# A minibinder along the strand edge of an Enterococcus NUDIX protein

A phenylalanine sits near the end of a β-strand in the target, a NUDIX domain-containing protein from Enterococcus. The starting minibinder, 85 residues long, paired its third strand with that strand and laid its first two helices against the neighbouring, largely hydrophobic surface.

Target sequence: METNDLRMVEENFQFDIQASGILWNEETDAILLSRENNEQGIQVLPGGAVKRFETSQQAVVREMLEETGYETKIVRLLALIESTFSIEENTDKTYQQINFVYLLKRVAHSDRHKIVASEEKVRPI

Starting binder sequence: MKKYYLDIDASKDKKGNYNIKIDLEDENGKKISIEEIIKKALEILKKLGIPFNPKSLQSIIAFLYALLIILSKKGQVLIRYKVKK

Predicted starting complex, target first:
């Protein structure tokens, strides 16, 4: 059951808080990127909107499990991204986000149970 | 752990090119040369099959992620960016 995102929506302005994760594969020195379809068709860090009554750490672990099936744990906070942008479909509307970016590590022998699909978590950053 | 402040301003001109201004400072406000960091970020994009294209917002965002990856090895980063159509 989905709770409401921490989001403020006005006619020409939208604010939310995002949590994203970098899951590093030490053997290949590669990071996991999401290829979920979005308006811009780009590869992005897995993650999504922080919901009411959860921390950004809880949000990124939840989103990682939902999007990739990996159970992960927080290693540390890597970055805070303050962004302001508009999209081509409505240049009068401004989006503002704060994105908490965490370094993650996979929990060994992660559960392979079915993945709860994330329906609307991919947003431009 | 060291902290860095990265400011990226990208705005699209009438010809469709994004004009990108990048500033990097340490926590004391001292400017840090970004030339090597940019070079490494472009190498990451190349490895991912996403060559840098200044006309593509998608490419600018991917470039931001590459910068984040590199800088995260040095410390925490506060990133501020503005992107217009």
């Amino acid at each position: 059951m989905e709770t409401n995102d921490l989001r403020m929506v006005e006619e020409n302005f939208q604010f939310d808080i995002q949590a994203s994760g970098i899951l590093w594969n030490e053997e290949t020195d590669a990071i996991l990127l999401s290829r979920e379809n979005n308006e811009q068709g780009i590869q992005v860090l897995p993650g999504g909107a922080v919901k009411r009554f959860e921390t950004s750490q809880q949000a990124v672990v939840r989103e990682m499990l939902e999007e990739t099936g990996y159970e992960t744990k927080i290693v540390r906070l890597l970055a805070l991204i303050e962004s302001t942008f508009s999209i081509e479909e409505n240049t009068d509307k401004t989006y503002q986000q704060i994105n908490f970016v965490y370094l993650l590590k996979r929990v060994a022998h992660s559960d392979r149970h079915k993945i709860v699909a994330s329906e609307e978590k991919v947003r431009p950053i | 752990m060291k902290k860095y402040y990265l400011d990226i301003d990208a705005s699209k001109d009438k010809k469709g090119n994004y004009n990108i201004k990048i500033d990097l400072e340490d926590e004391n406000g001292k400017k840090i040369s970004i030339e090597e960091i940019i070079k490494k970020a472009l190498e990451i994009l190349k490895k991912l099959g996403i060559p840098f294209n200044p006309k593509s917002l998608q490419s600018i965002i991917a470039f931001l992620y590459a910068l984040l990856i590199i800088l995260s090895k040095k410390g925490q980063v506060l990133i501020r960016y503005k992107v217009k159509k």

All structures here were predicted by computer, and all outcomes were calculated from their interfaces rather than measured. Each design added one or two swaps, always in the binder, to the reference, meaning the best design up to that point.

## The paired strands and the helix beside them

Design 1 put phenylalanine in place of Leu78, a third-strand residue that rested against the target's Leu80. It was expected to be a much stronger binder and became the reference. The new ring only grazed Leu80. Elsewhere, the binder's Lys85 gained a hydrogen bond to the backbone of target Thr91, while its Arg80 and Val83 lost contacts with target Glu82 and Ser86, respectively. These changes did not explain so large a gain.

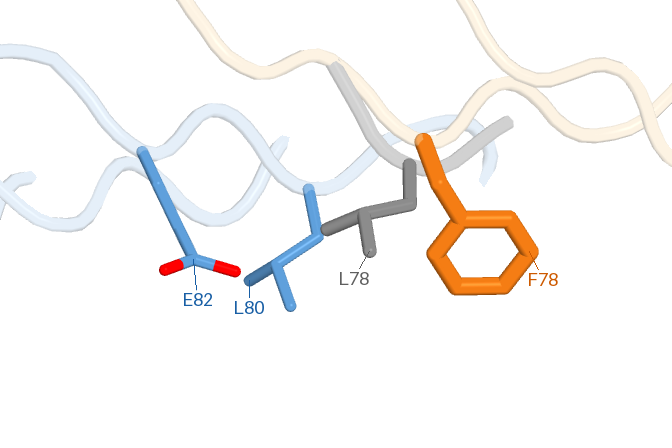
Phenylalanine (orange) in place of binder Leu78 (gray), with target Leu80 and Glu82 in blue. Here and below, any dashes link polar atoms that lie close in one sampled model; the text counts only contacts that most of the models share.

Design 2 had tyrosine in place of Phe78, which grazed target Leu80, and arginine in place of Lys85, the loop residue bonded to target Thr91. By the model, it was less likely to bind. The tyrosine touched Leu80 and hydrogen-bonded to target Glu82, but the arginine merely brushed target Ser86 and Thr91. Losing the Thr91 bond may have outweighed the new one, though the swaps were not separated.

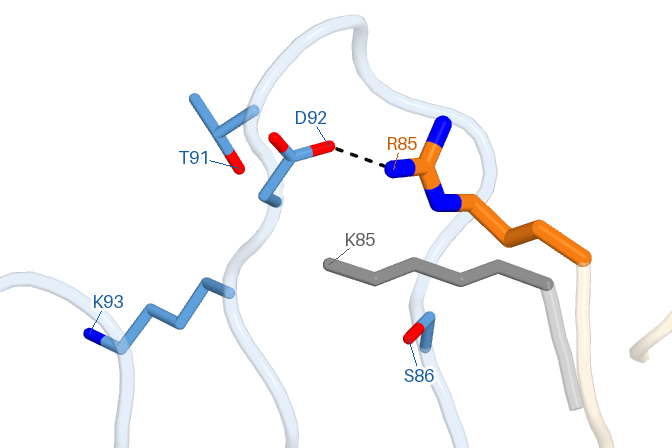
Arginine in place of binder Lys85, near target Ser86, Thr91, Asp92 and Lys93.

Design 3 carried isoleucine in place of Val77, whose backbone paired with target Leu78 and Leu80, and arginine in place of Tyr81, which paired with target Glu82 and Thr84 and leaned on Ser83. A much weaker binder was expected. The model could not place it with confidence, leaving no contacts to read. A charge introduced near the target's Phe85 was one plausible cause.

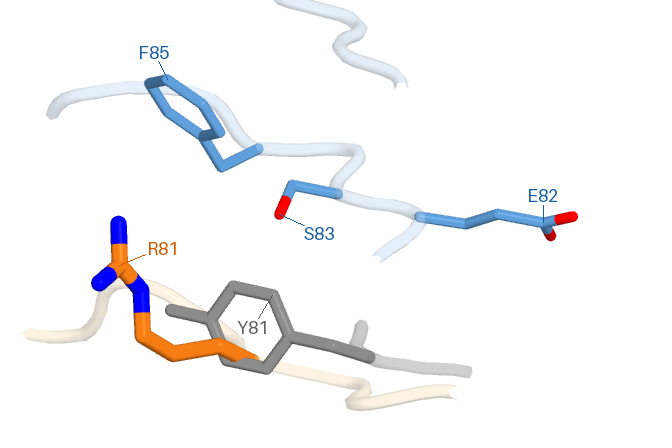
Arginine in place of binder Tyr81, beside target Glu82, Ser83 and Phe85.

Design 4 combined valine in place of Leu68, a second-helix residue seated on target Ala79 and Val101, with lysine in place of Tyr81, which lay over target Ser83. The model made binding far less likely. The lysine kept the backbone pairing, but the valine hardly reached the target, and the binder shifted, losing contacts with target Ile81, Phe85 and Thr91. Both the shortened side chain and the charge could have loosened the hydrophobic packing.

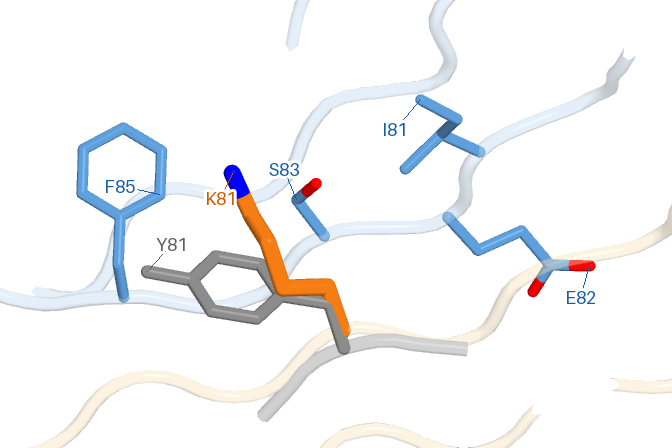
Lysine in place of binder Tyr81, among target Ile81, Glu82, Ser83 and Phe85.

Design 5 had only leucine in place of Tyr81, the residue over target Ser83. Predicted binding was about unchanged, so the tyrosine stayed. Leucine preserved the pairing and touched both Ser83 and target Phe85, although the binder's Tyr65 and Lys85 lost their hydrogen bonds to the target. Position 81 apparently needed neither a ring nor a hydroxyl, provided it stayed hydrophobic.

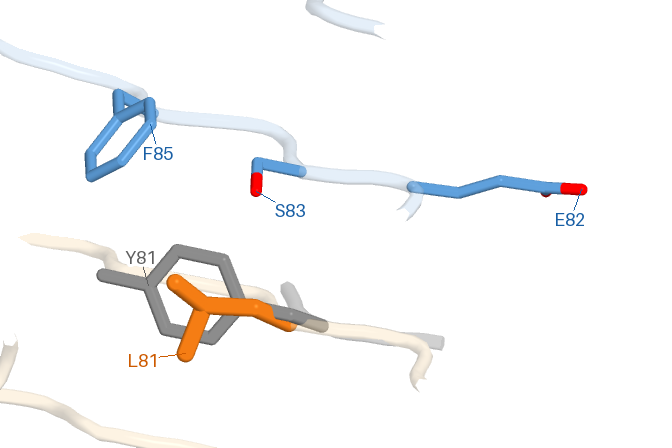
Leucine in place of binder Tyr81, next to target Glu82, Ser83 and Phe85.

Design 6 put glutamine in place of Leu68, which covered target Ala79 and Val101, and valine in place of Ser72, which touched target Leu78. It was expected to be a far weaker binder, and no reliable complex emerged. A polar amide would suit that nonpolar patch poorly, and β-branched valine may have fitted badly in the helix; either could have been responsible.

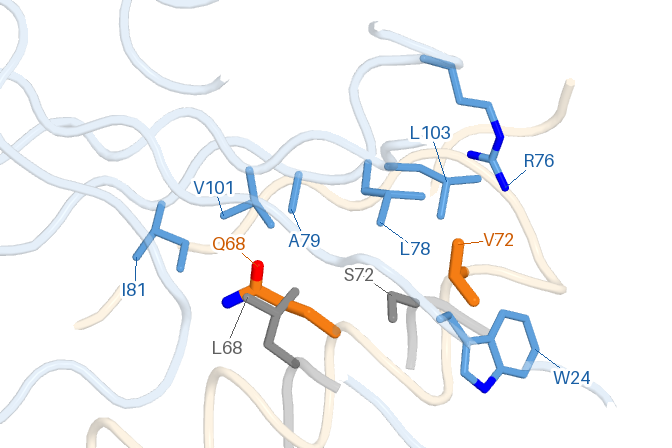
Glutamine in place of binder Leu68 and valine in place of Ser72, facing target Leu78, Ala79 and Val101.

## The helical face and the adjoining strand

Design 7 had aspartate in place of Glu36, a first-helix residue with no consistent target contact. The model found it about as likely to bind, and the reference stood. Aspartate made no lasting contact either, so shortening an acid outside the interface probably mattered little.

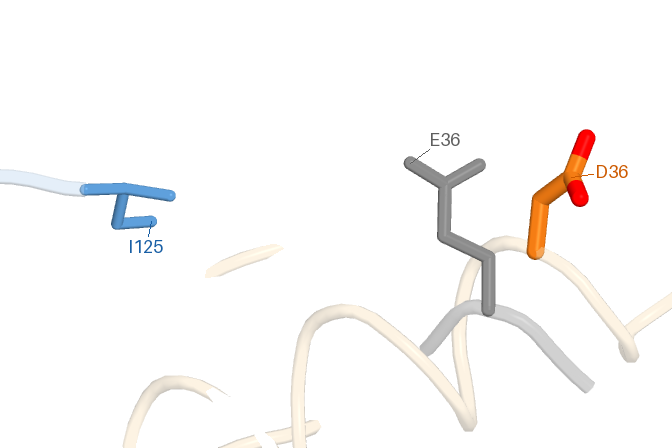
Aspartate in place of binder Glu36, with target Ile125.

Design 8 carried isoleucine in place of Leu48, which touched target Leu33 and bonded through the backbone to Arg35, and valine in place of Leu57, which met target Phe85 and Ile87. This one was expected to be a stronger binder, and both swaps entered the reference. Ile48 touched Leu33 and target Glu120 without the Arg35 bond, while Val57 kept only Phe85. The binder's Ile61 and Ile69 newly reached target Phe85 and Trp24, respectively. The helices may have settled more closely, but neither swap could be credited alone.

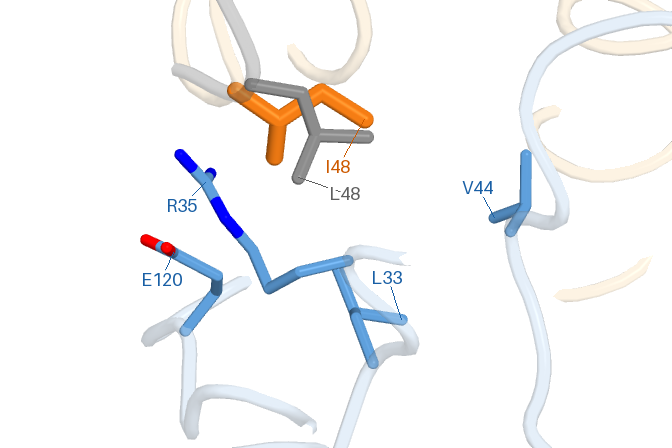
Isoleucine in place of binder Leu48, among target Leu33, Arg35, Val44 and Glu120.

Design 9 put lysine in place of Tyr81 and asparagine in place of Val83, both of which paired with the target's strand and now lay against its Phe85. Binding became much less likely, by the model, which settled on no dependable arrangement. Surrounding that aromatic ring with a charge and an amide probably removed its hydrophobic cover.

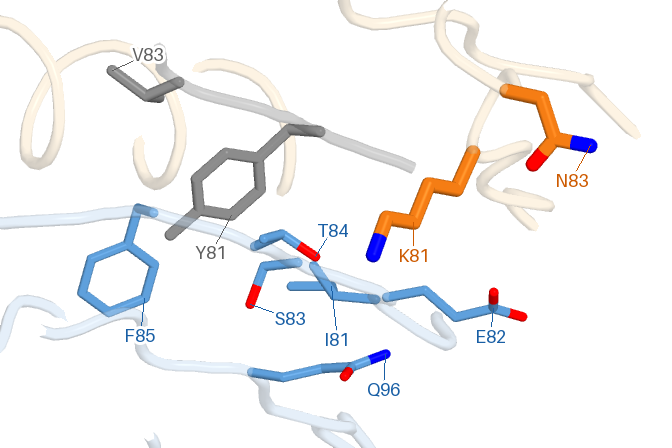
Lysine in place of binder Tyr81 and asparagine in place of Val83, overlaid on the reference's pose near target Ser83, Thr84 and Phe85.

Design 10 had histidine in place of Tyr65, which touched target Val44, Leu45 and Ile81 and hydrogen-bonded to Asn99. It also had tryptophan in place of Ile79, which paired with target Leu80 and Glu82 and touched Ile81. The expectation was a much weaker binder, with its position left uncertain. Histidine may have been too short and polar for tyrosine's role, or tryptophan too bulky between the chains.

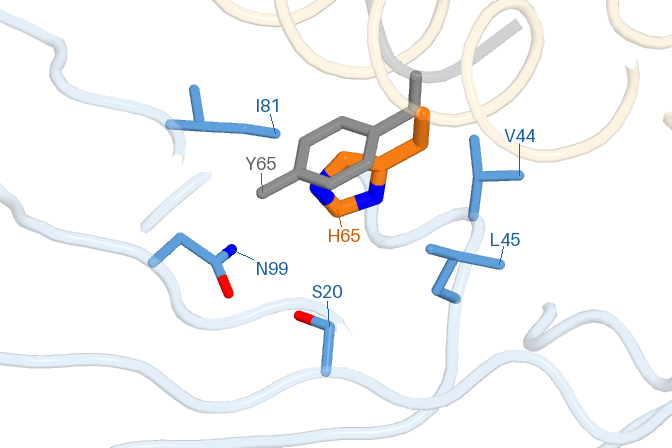
Histidine in place of binder Tyr65, among target Val44, Leu45, Ile81 and Asn99.

Design 11 combined alanine in place of Val57, which touched target Phe85, with isoleucine in place of Val77, which paired with target Leu78 and Leu80. It was expected to bind about as well as the reference, and neither swap was kept. Ile77 retained the pairing. Ala57 lost steady contact, while the binder's Ile37 and Ile69 reached target Ile125 and Val122, perhaps compensating. Isoleucine thus appeared tolerable at position 77, which cast suspicion on the arginine in design 3.

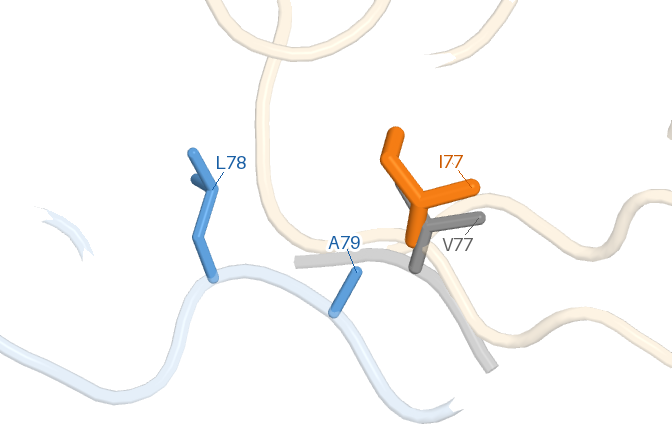
Isoleucine in place of binder Val77, beside target Leu78 and Ala79.

## The inner side of the second helix

Design 12 put arginine in place of Leu64, which made only glancing contact with target Ile81. By the model, it was far less likely to bind. The arginine lay against Ile81 and hydrogen-bonded to target Ser83, but the binder moved: its Ile48 left target Leu33, and its Val57 and Ile61 left target Phe85. Accommodating a long, charged side chain seemingly cost more packing than the hydrogen bond repaid.

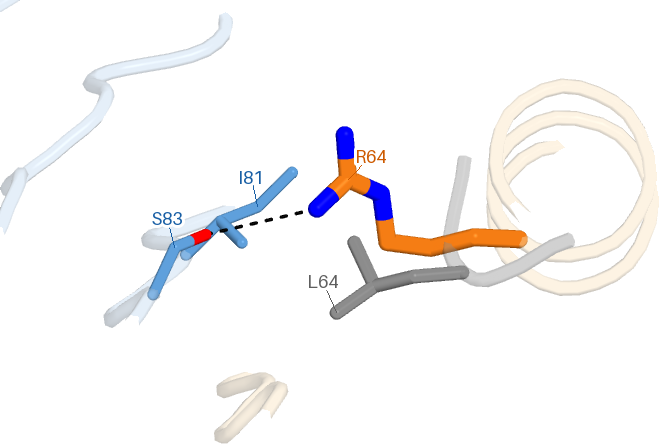
Arginine in place of binder Leu64, near target Ile81 and Ser83.

Design 13 had leucine in place of Ala62, which just reached target Val44. It was expected to be a much weaker binder. Leucine made fuller contact with Val44, yet the binder's Ile48 lost target Leu33, and its Ile69 lost target Trp24 and Leu45. The larger side chain probably acted as a wedge where there was room only for a small one.

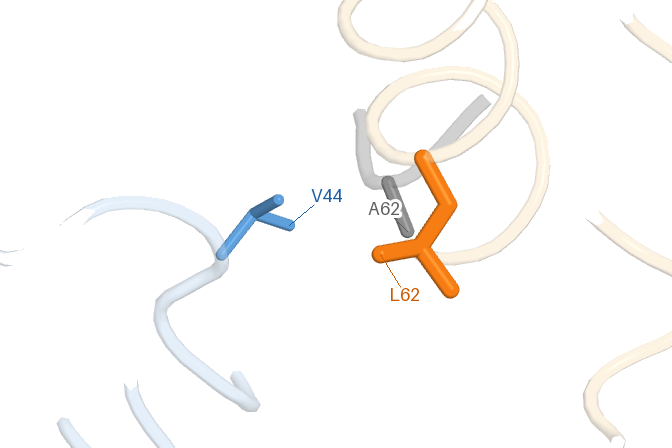
Leucine in place of binder Ala62, opposite target Val44.

## Around the target's Phe85

Design 14 carried isoleucine in place of Val77, paired with target Leu78 and Leu80, and lysine in place of Tyr81, which rested on target Ser83 and Phe85. The model rated it much less likely to bind and gave no trustworthy placement. Since design 11 had tolerated Ile77, the lysine was the likelier cause. Every design with a positive charge at position 81 had fared badly, though each included another swap.

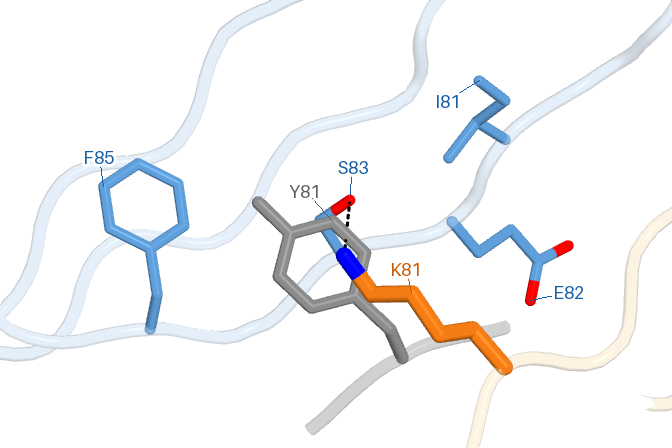
Lysine in place of binder Tyr81, shown with target Ile81, Glu82, Ser83 and Phe85.

Design 15 put isoleucine in place of Val57, which touched target Phe85, and phenylalanine in place of Tyr81, which lay on target Ser83 and Phe85. A stronger binder was expected, and both swaps joined the reference. Phe81 kept the tyrosine's contacts. Ile57 held Phe85 and added both packing and a backbone hydrogen bond with target Glu88, while the binder's Ile48 regained its bond to target Arg35. Longer reach at 57 or shedding the hydroxyl at 81 could have helped; their shares remained unknown.

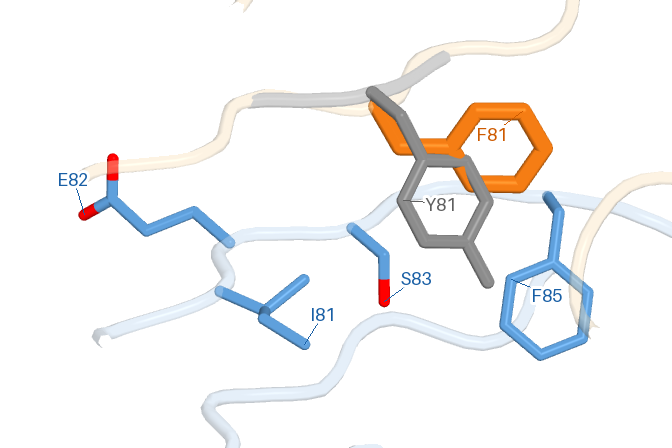
Phenylalanine in place of binder Tyr81, beside target Ile81, Glu82, Ser83 and Phe85.

Design 16 had threonine in place of Val83, which paired with target Thr84 and touched Phe85. Its modelled chance of binding scarcely moved, and valine was retained. Threonine kept those contacts and hydrogen-bonded to the backbone of target Ser86, while the binder's Ile48 lost its bond to target Arg35. Threonine's valine-like shape probably preserved the fit.

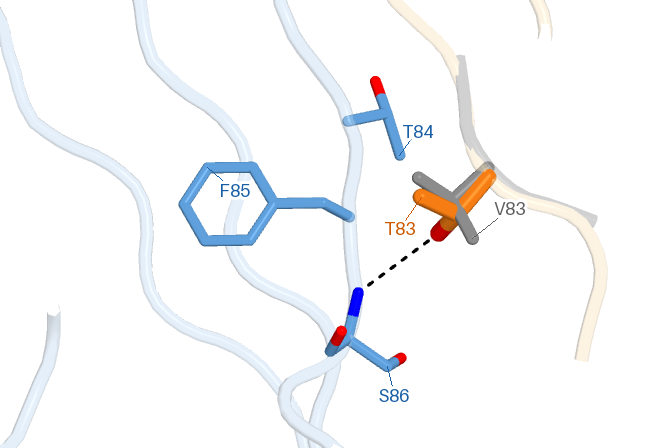
Threonine in place of binder Val83, near target Thr84, Phe85 and Ser86.

Design 17 put threonine in place of Lys82, a strand residue that skimmed target Thr84. It was expected to be neither stronger nor weaker as a binder and was not adopted. Threonine's contact was equally faint, suggesting that this side chain contributed little.

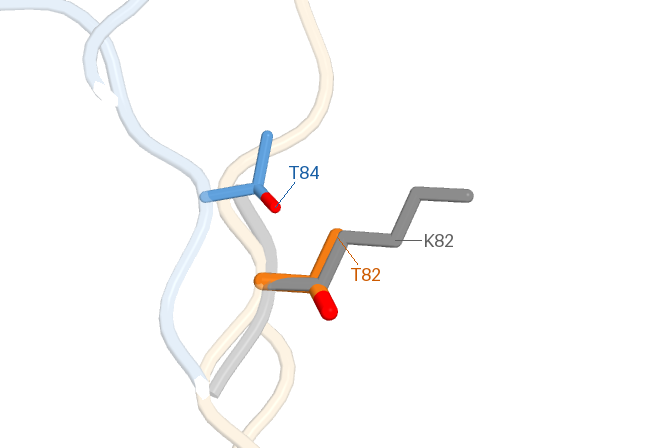
Threonine in place of binder Lys82, next to target Thr84.

## Along the second helix

Design 18 combined leucine in place of Ser59, which had no regular target contact, with methionine in place of Ile69, which nestled among target Trp24, Ile31 and Leu45. It was far less likely to bind, by the model, and could not be positioned reliably. Flexible methionine may have filled that hollow less well than branched isoleucine, although an effect of Leu59 could not be excluded.

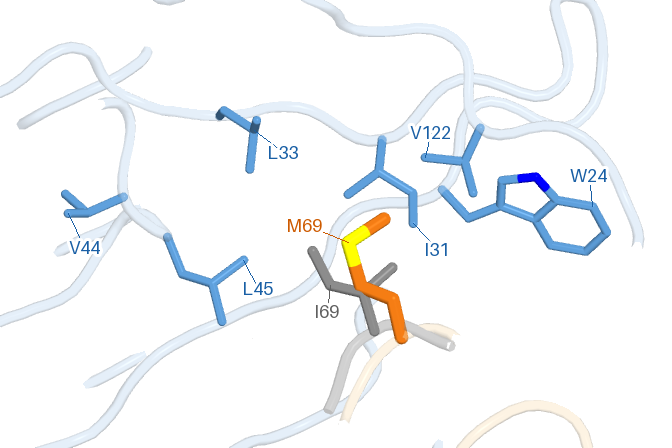
Methionine in place of binder Ile69, among target Trp24, Ile31, Leu45 and Val122.

## What the target asks of a binder

Design 15 was the best overall, with a confidently predicted interface, and was expected to be a much stronger binder than the start. It had isoleucine in place of both Leu48 and Leu57, and phenylalanine in place of both Leu78 and Tyr81.

Final binder sequence: MKKYYLDIDASKDKKGNYNIKIDLEDENGKKISIEEIIKKALEILKKIGIPFNPKSIQSIIAFLYALLIILSKKGQVFIRFKVKK

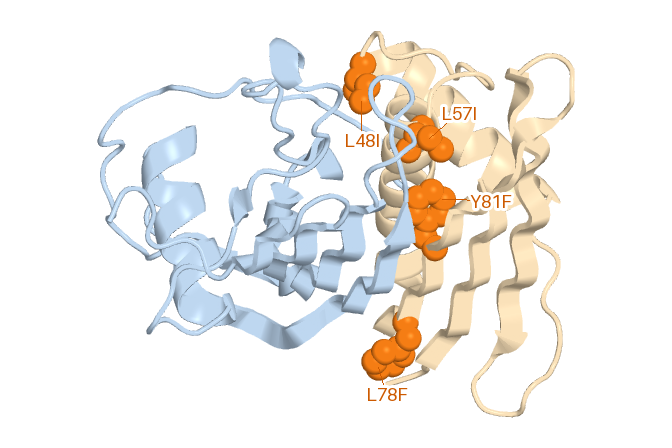
The final complex, with the target pale blue, the binder pale orange and the side chains that differ from the start as orange spheres.

The predictions favored a strand whose positions 77, 79, 81 and 83 paired with the target's backbone from Leu78 to Thr84, with phenylalanine at binder position 78 and Lys85 reaching target Thr91. Around target Phe85, they favored hydrophobic cover from the binder's Ile57, Ile61, Phe81 and Val83. Leucine was tolerated at 81 and threonine at 83.

On the helices, the favored set was Ile48 against target Leu33, Tyr65 spanning target Val44, Leu45, Ile81 and Asn99, Leu68 over target Ala79 and Val101, and Ile69 among target Trp24, Ile31 and Leu45. Evidence for these came from paired swaps. Binder position 62 appeared to need a small side chain and 64 a nonpolar one, while 36 and 82 accepted the swaps tried.

The predictions argued against positive charge at binder positions 64 and 81, bulk at 62 and, less certainly, smaller or polar residues at 65 and 68. Above all, they disfavored a new local contact gained at the expense of the surrounding hydrophobic packing.